# An antibody Fv against a DUF4177 domain

The target, a DUF4177 domain-containing protein from Alteromonadales: MSKKIWNVKFIAGNPEIFTAVKIADKSPFTRAAANEAFENLASKGWRVWVEHVDTGERIAESSAEKQYSTQ

The starting Fv: VH: QVQLVESGGGVVQPGRSLRLSCAASGFTISDYNMHWVRQTPDRGLEWVAIIMYDGDEKFYADSVKGRFTISRDNYKNTLYLQMNSLRAEDTAVYFCARTSGKRKKNRGFEYWGQGTLVTVSS VL: DIQMTQSPSTLSASVGDRVTITCRASQSVRSYLAWYQQKPGKAPKLLIYKASNLHTGVPSRFSGSGSGTEFTLTISGLQPDDFVTYYCLQRLILYTFGQGTKVEIK

A model of the two together, with the target as the first chain:
């Protein structure tokens, strides 16, 4: 009985134009599914984190140095 | 010369709706990211919404999500803000503003209108 | 959410003075910070973009510096028209203004 209470959020866009926070498709997730989605986005270089849907508590976050880039 | 002129402000009761317009001249509105920004004496400047030139994607400040809708009419060269379920804290001067377009990097809000006052009061 | 905190909120100075206004971000905004001037009853006017670049037509007495989380606007040799309000803006993720700094004549 895993609760779907975790949003996976990431920063998308081009900082020379506009960037915003987006929520990964199928959010909210169970904790296990959130970790899988997080690892997938983090491995591709996205700045991504996992946060609780109600409190905003962050339980995982990629390195600040792995922000998205234009190339 | 770039010009932005807002209209549609006024006094309304809480829970009511209001639609703001921003007439643009000197440029094609669909080539640029267009915004609404509001200001009060006690809270200062607050960004409200953006509509993007490339596909009309829209983003909102958390304070207005689900209540406000940004849109534009490219034929009339006009930007709109539909404000529903208005609250007292929405009382502000509302500016439209322009940032980047498809050939210009974002330097912040370079062009602003004169603003239109919205007062939400019983 | 990126919060922006300006200091001071109010600054008293005389014509000719050199003044510095500071803006702090709750997380790095790299160099994606702008400074605005606003006269009463008017829209804000862009002064500095990307932390340190002077916008077209802005006098050279205005300068900006900083990166990451701490930024300054310096006005060297205040003029009568400079006794107005100044705002910083971060634009790395969405848009957040500082609360403003009013520069008053002493």
């Amino acid at each position: 009985m895993s609760k779907k209470i975790w949003n996976v959020k990431f920063i998308a866009g081009n900082p020379e134009i506009f960037t915003a926070v987006k929520i990964a498709d199928k959010s909210p997730f169970t904790r296990a599914a959130a970790n899988e989605a997080f690892e997938n986005l983090a491995s591709k270089g996205w700045r991504v984190w996992v946060e609780h849907v109600d409190t905003g508590e962050r339980i995982a976050e990629s390195s600040a140095e792995k922000q998205y880039s234009t190339q | 010369q770039v010009q932005l002129v807002e209209s549609g402000g006024g006094v309304v009761q809480p829970g009511r709706s209001l639609r703001l317009s921003c007439a643009a001249s000197g440029f094609t509105i669909s080539d640029y990211n267009m915004h609404w920004v509001r200001q009060t004496p006690d809270r200062g400047l607050e960004w409200v919404a953006i509509i993007m030139y490339d596909g009309d994607e829209k983003f909102y400040a958390d304070s207005v999500k689900g209540r406000f809708t940004i849109s534009r009419d490219n034929y009339k060269n006009t930007l709109y803000l539909q404000m529903n379920s208005l609250r007292a804290e929405d009382t502000a001067v509302y500016f439209c503003a322009r940032t980047s377009g498809k050939r210009k990097k974002n330097r912040g809000f370079e062009y602003w209108g004169q603003g239109t006052l919205v007062t939400v009061s019983s | 959410d990126i919060q922006m905190t300006q200091s001071p909120s109010t600054l008293s100075a005389s014509v000719g003075d050199r003044v510095t206004i500071t803006c702090r971000a709750s997380q790095s905004v790299r160099s994606y910070l702008a400074w605005y001037q606003q006269k009463p009853g008017k829209a804000p006017k862009l002064l500095i973009y990307k932390a340190s670049n002077l916008h077209t037509g802005v006098p050279s007495r205005f300068s900006g510096s900083g990166s990451g989380t701490e930024f300054t606007l310096t006005i060297s040799g205040l003029q009568p028209d400079d006794f107005v309000t100044y705002y910083c803006l971060q634009r790395l993720i969405l848009y957040t203004f500082g609360q403003g700094t009013k520069v008053e004549i002493k």

The site centres on the target's P15–F18 loop and the strand that follows, T19–K22, with R47 to one side. At the start, CDR-H2 packs against F18, CDR-H3 hydrogen-bonds to the backbone of E16 and I17, and CDR-L3 runs alongside T19.

Binder residues carry H: or L: and are numbered sequentially along each chain; unprefixed residues are the target's. Every structure and outcome here is a model's prediction, with no assay behind it. Each variant is made from, and compared with, the best design so far, called the incumbent.

## Variant 1

L:R30Y/L:I93G ranks about level with the start, which remains the incumbent. In CDR-L1, an arginine that only grazes P15 becomes a tyrosine that lies against R47 and Y68 and hydrogen-bonds to the S63 backbone. In CDR-L3, glycine gives up the isoleucine's packing on I11 and A20. Gain and loss may cancel.

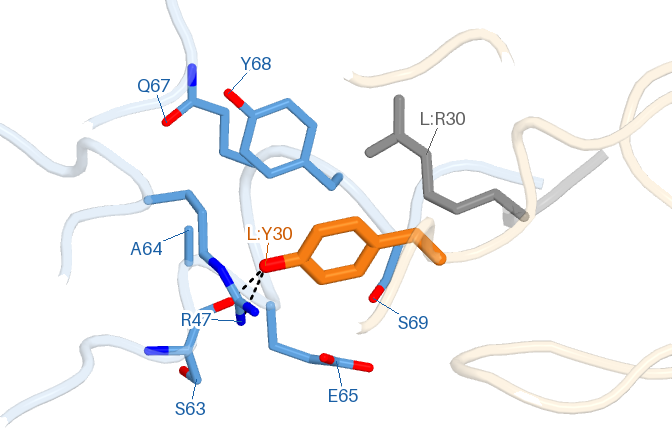
L:R30Y near R47, S63 and Y68, with the old side chain gray, the new one orange and target residues blue. Only one of the repeated predictions is pictured each time, with dashes for its possible hydrogen bonds; the text goes by what most predictions agree on, which may be fewer bonds.

## Variant 2

H:I29L/L:N53S/L:I93L has no clear predicted effect and is set aside. The first two positions make no steady contact before or after. The pose shifts, and L:L93 lacks the isoleucine's contacts with I11 and A20. The contacts do not explain why the ranking holds.

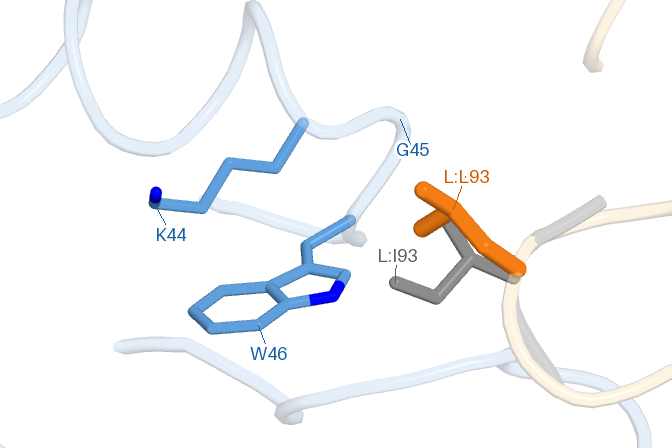
L:I93L near K44, G45 and W46, with the old binder laid onto the new pose.

## Variant 3

H:D54E/L:I93G/L:L94F ranks better and becomes the incumbent. L:F94 keeps the leucine's backbone bond to T19 and its packing on F18 and A20, and extends to V21. L:G93 makes only faint contact, and H:54 stays off the target. L:D1 gains a salt bridge to K9, while H:E57 loses its bridge to K22. The larger ring plausibly covers the hydrophobic strand better, perhaps given room by glycine, but the edits are not separated.

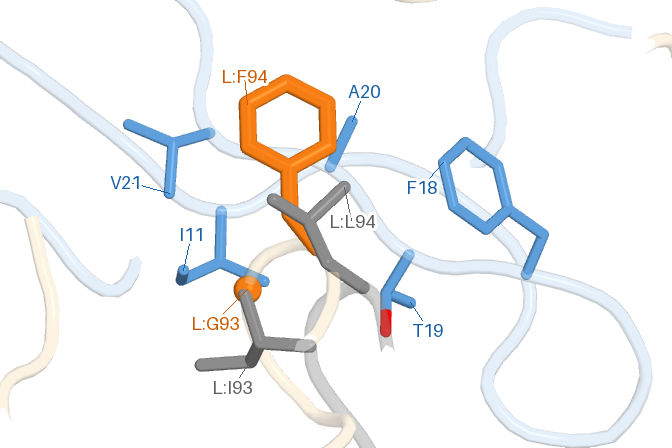
L:L94F and L:I93G beside I11 and F18–V21.

## Variant 4

H:S100R/L:G93T is far less likely to bind, by the model, and is dropped. No reliable pose emerges. In the incumbent, H:S100 of CDR-H3 hydrogen-bonds to the I17 backbone and L:G93 sits close to the strand, so either larger side chain could crowd the interface.

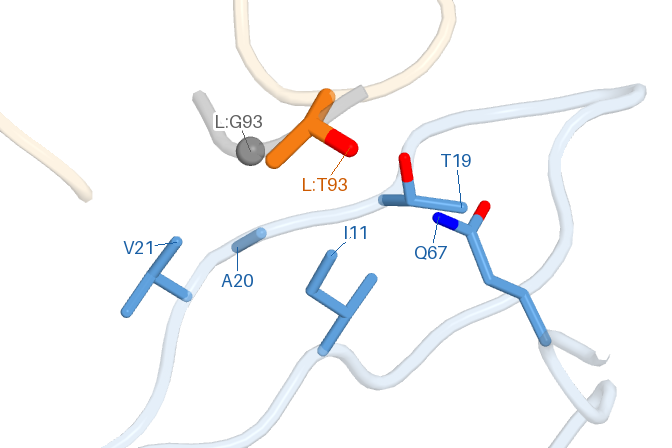
L:G93T beside I11 and T19–V21.

## Variant 5

For L:R91G/L:L92P the predicted effect is strongly negative, with no trustworthy pose, and the incumbent stays. Both original residues bond to T19 through their backbones; L:R91 also bonds to the P15 backbone, and L:L92 packs on I11. Glycine removes a side chain and proline the backbone NH, which may undo the pairing of CDR-L3 with the strand.

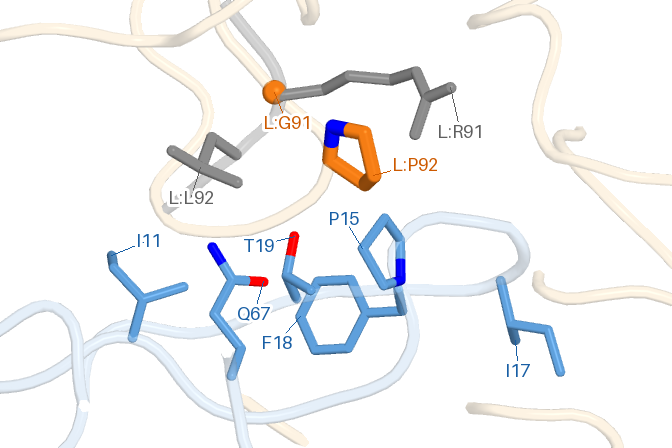
L:L92P and L:R91G near I11, P15 and T19, with the variant laid onto the earlier design's pose.

## Variant 6

L:R30S/L:G93L/L:F94L ranks far worse and is discarded. Serine loses the arginine's contacts with E65, and L:L94 no longer reaches V21. L:L93 does pack on I11 and T19–V21, but the pose shifts and H:S100 loses its bond to I17. Added packing may be worth little if it displaces the rest of the interface.

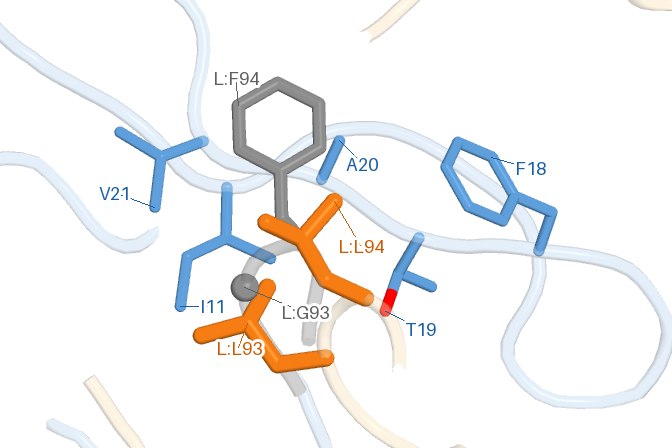
L:F94L and L:G93L beside I11 and F18–V21.

## Variant 7

H:N33D/H:F59L/L:Q27M has a large negative predicted effect and is not kept. H:L59 still meets F18 but falls short of A20. Methionine keeps the glutamine's packing on W49 but loses R58 and the hydrogen bond to R47. H:D33 brings a charge near the nonpolar I17 and F18. Any of these could contribute.

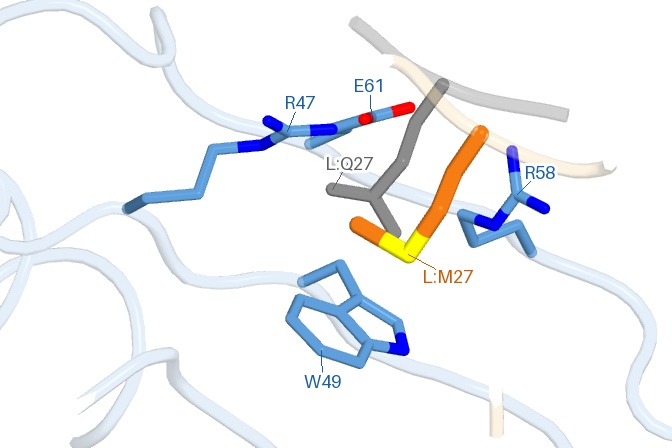
L:Q27M among R47, W49 and R58.

## Variant 8

The model finds H:S100G/L:F94L much less likely to bind, so the incumbent holds. Glycine has no hydroxyl to offer the I17 backbone, and leucine again misses V21. H:F59 also slips off A20, suggesting a looser hold on both loop and strand.

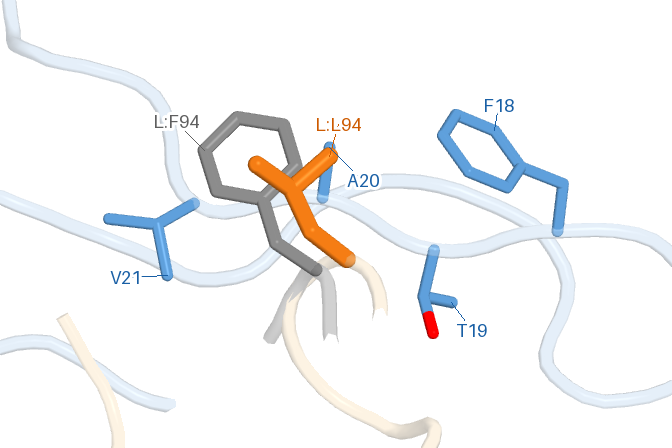
L:F94L beside F18–V21.

## Variant 9

L:S28K/L:R30W has a positive predicted effect and takes over as incumbent. L:K28 trades a backbone bond to R47 for a salt bridge with E65. Where arginine engaged only E65, tryptophan hydrogen-bonds to it and spreads across R47, S63–E65, Y68 and S69. L:Y32 also gains Y68. A positive charge and a broad ring appear to suit this acidic and aromatic flank, though their shares are unknown.

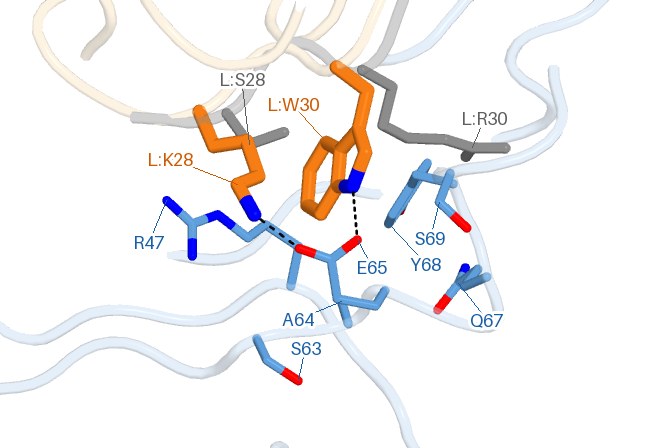
L:R30W and L:S28K near R47, S63, E65 and Y68.

## Variant 10

H:N106M/L:F94L ranks far worse and is rejected; the model cannot place it with confidence. Methionine cannot reproduce the side-chain bond from H:N106 to the I17 backbone, and leucine has less reach than phenylalanine. Both are plausible causes.

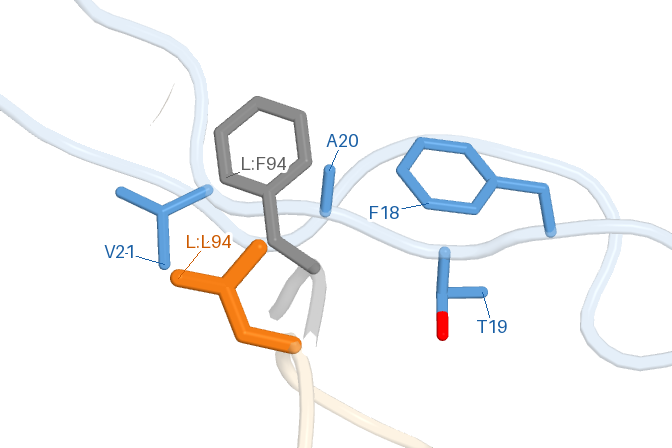
L:F94L near F18, A20 and V21.

## Variant 11

H:N106V is less likely to bind, by the model, and is not carried forward. Valine keeps the backbone bond to E16 and packs on E16 and I17, but the bond to the I17 backbone disappears. H:S100 also loses I17, and L:K28 its salt bridge. This single edit suggests that nonpolar packing cannot replace the asparagine's amide.

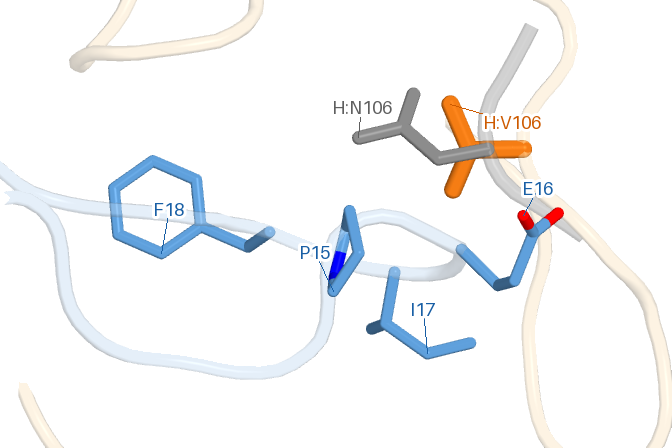
H:N106V against P15–F18.

## Variant 12

With H:Y53I/L:Q27Y/L:F94L, the predicted effect is strongly negative and the incumbent stands. There is no dependable pose to inspect. H:Y53 only brushes I17, whereas L:Q27 bonds to R47 and packs on W49 and R58, and L:F94 covers V21. The light-chain edits therefore seem the likelier causes.

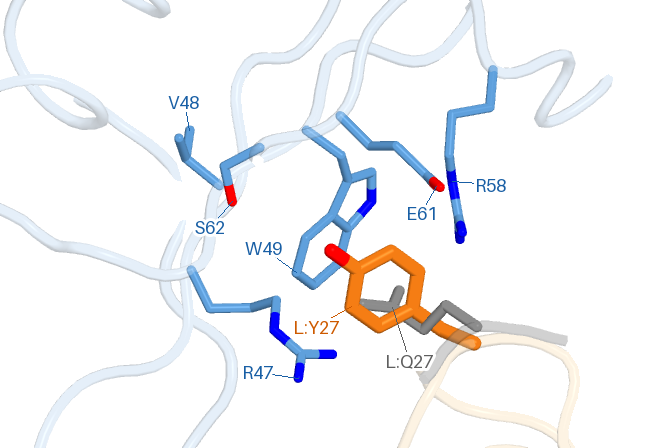
L:Q27Y near R47, W49 and R58.

## Variant 13

H:S100R alone ranks worse and is dropped. Serine both packs on I17 and bonds to its backbone; arginine merely skims it. L:W30 and L:Y32 also lose Y68. Since glycine lost the bond too, the position probably needs a short side chain that can donate a hydrogen bond.

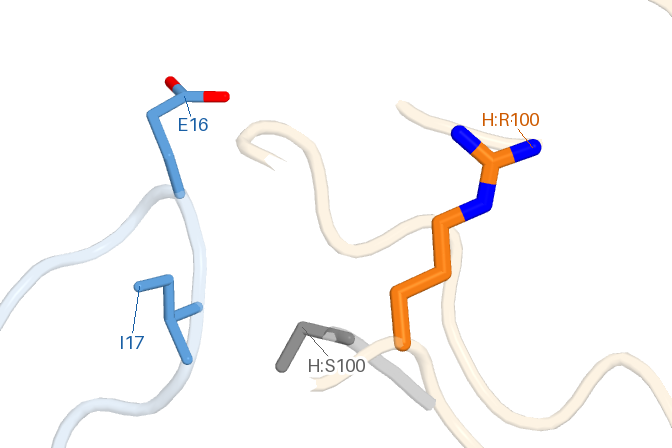
H:S100R beside E16 and I17.

## Variant 14

L:W30Y is more likely to bind, by the model, and becomes the incumbent. Tyrosine keeps the packing on R47, S63, A64 and Y68, lets go of E65 and S69, and hydrogen-bonds to the S63 backbone. The L:D1 salt bridge to K9 is lost. A well-placed hydroxyl seems to outweigh a larger ring. The same tyrosine came with no net gain in variant 1, so its surroundings may matter.

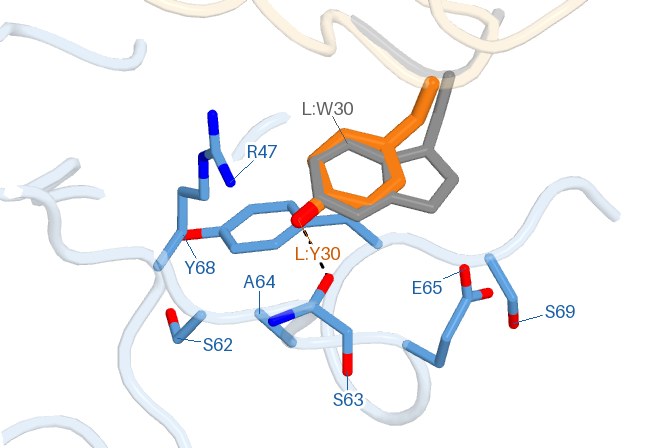
L:W30Y among R47, S63, A64, E65 and Y68.

## Variant 15

L:Y30F/L:S31H/L:L92V ranks much worse and is discarded. Lacking the hydroxyl, L:F30 loses the S63 bond and packs only on R47 and E65. L:V92 keeps I11 and T19 but no longer reaches Y68, and L:H31 loses a faint contact with T70. The release of Y68 and S63 may explain the fall, though no edit is isolated.

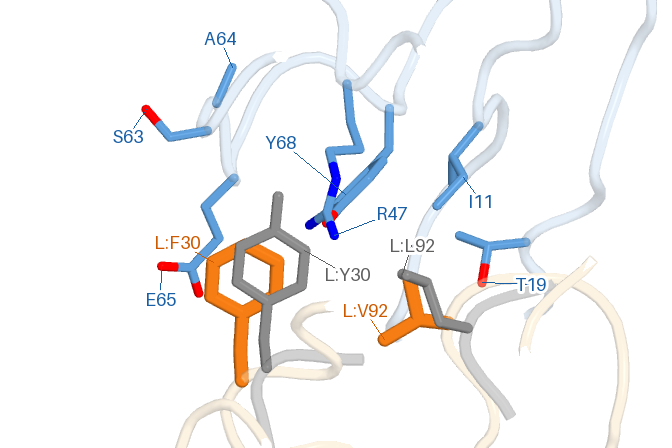
L:Y30F and L:L92V near I11, T19, R47, S63 and Y68.

## Variant 16

L:K28E/L:R91W/L:F94Y is far less likely to bind, by the model, and is not kept. Glutamate replaces the salt bridge to E65 with a like charge and makes no steady contact. L:W91 holds P15 but loses its backbone bond to T19, while L:Y94 leaves A20. The bonds from H:N106 to I17 and L:Y30 to S63 also go, so the cause may be spread widely.

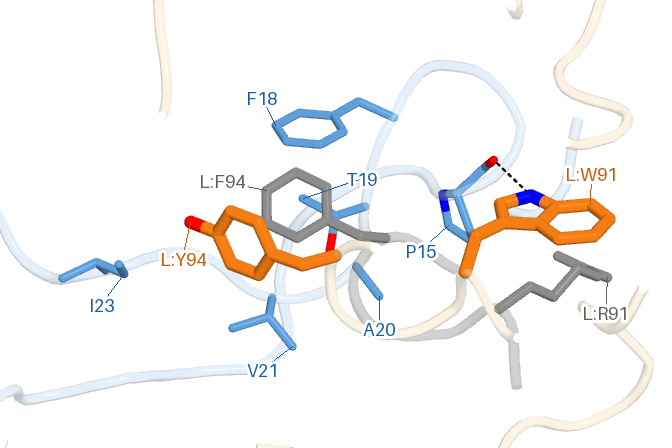
L:F94Y and L:R91W near P15 and F18–V21.

## Variant 17

H:K105N ranks about the same, leaving the incumbent in place. Lysine packs on E16 without a salt bridge; asparagine keeps that packing and adds a hydrogen bond. An exposed bond may gain little over one to water.

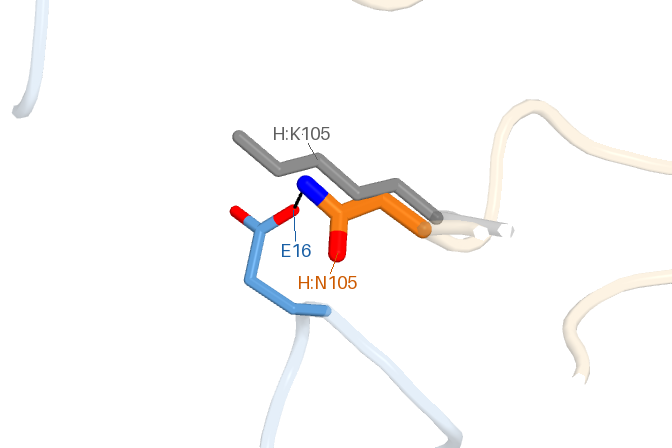
H:K105N beside E16.

## The best design

Variant 14 is the best overall, carrying H:D54E/L:S28K/L:R30Y/L:I93G/L:L94F. It ranks far better than the start, with a confidently predicted interface.

Its sequence: VH: QVQLVESGGGVVQPGRSLRLSCAASGFTISDYNMHWVRQTPDRGLEWVAIIMYEGDEKFYADSVKGRFTISRDNYKNTLYLQMNSLRAEDTAVYFCARTSGKRKKNRGFEYWGQGTLVTVSS VL: DIQMTQSPSTLSASVGDRVTITCRASQKVYSYLAWYQQKPGKAPKLLIYKASNLHTGVPSRFSGSGSGTEFTLTISGLQPDDFVTYYCLQRLGFYTFGQGTKVEIK

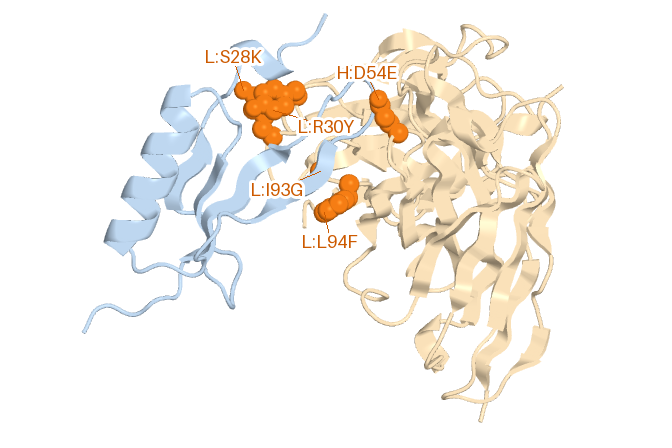
The final complex, target pale blue and binder pale orange, with side chains that differ from the start as orange spheres.

## What this target wants

Along the target's loop and strand, the predictions favor backbone hydrogen bonds: small polar H:S100 and H:N106 for I17, L:R91 for P15, and the CDR-L3 main chain for T19. F18 is surrounded by hydrophobic H:I50, H:M52, H:F59, L:F94 and L:Y95. Phenylalanine at L:94, reaching V21, is favored with glycine at L:93. Every return to leucine at L:94 ranks far worse, though always alongside other edits.

On the flank, the predictions favor tyrosine at L:30 for S63 and Y68, a positive L:K28 facing E65, a polar L:Q27 for R47, and L:L92 spanning I11 and Y68.

Single edits argue against arginine at H:100 and valine at H:106. Combined edits add caution about bulk at L:93, proline at L:92 and an acid at L:28. H:105 tolerates either lysine or asparagine.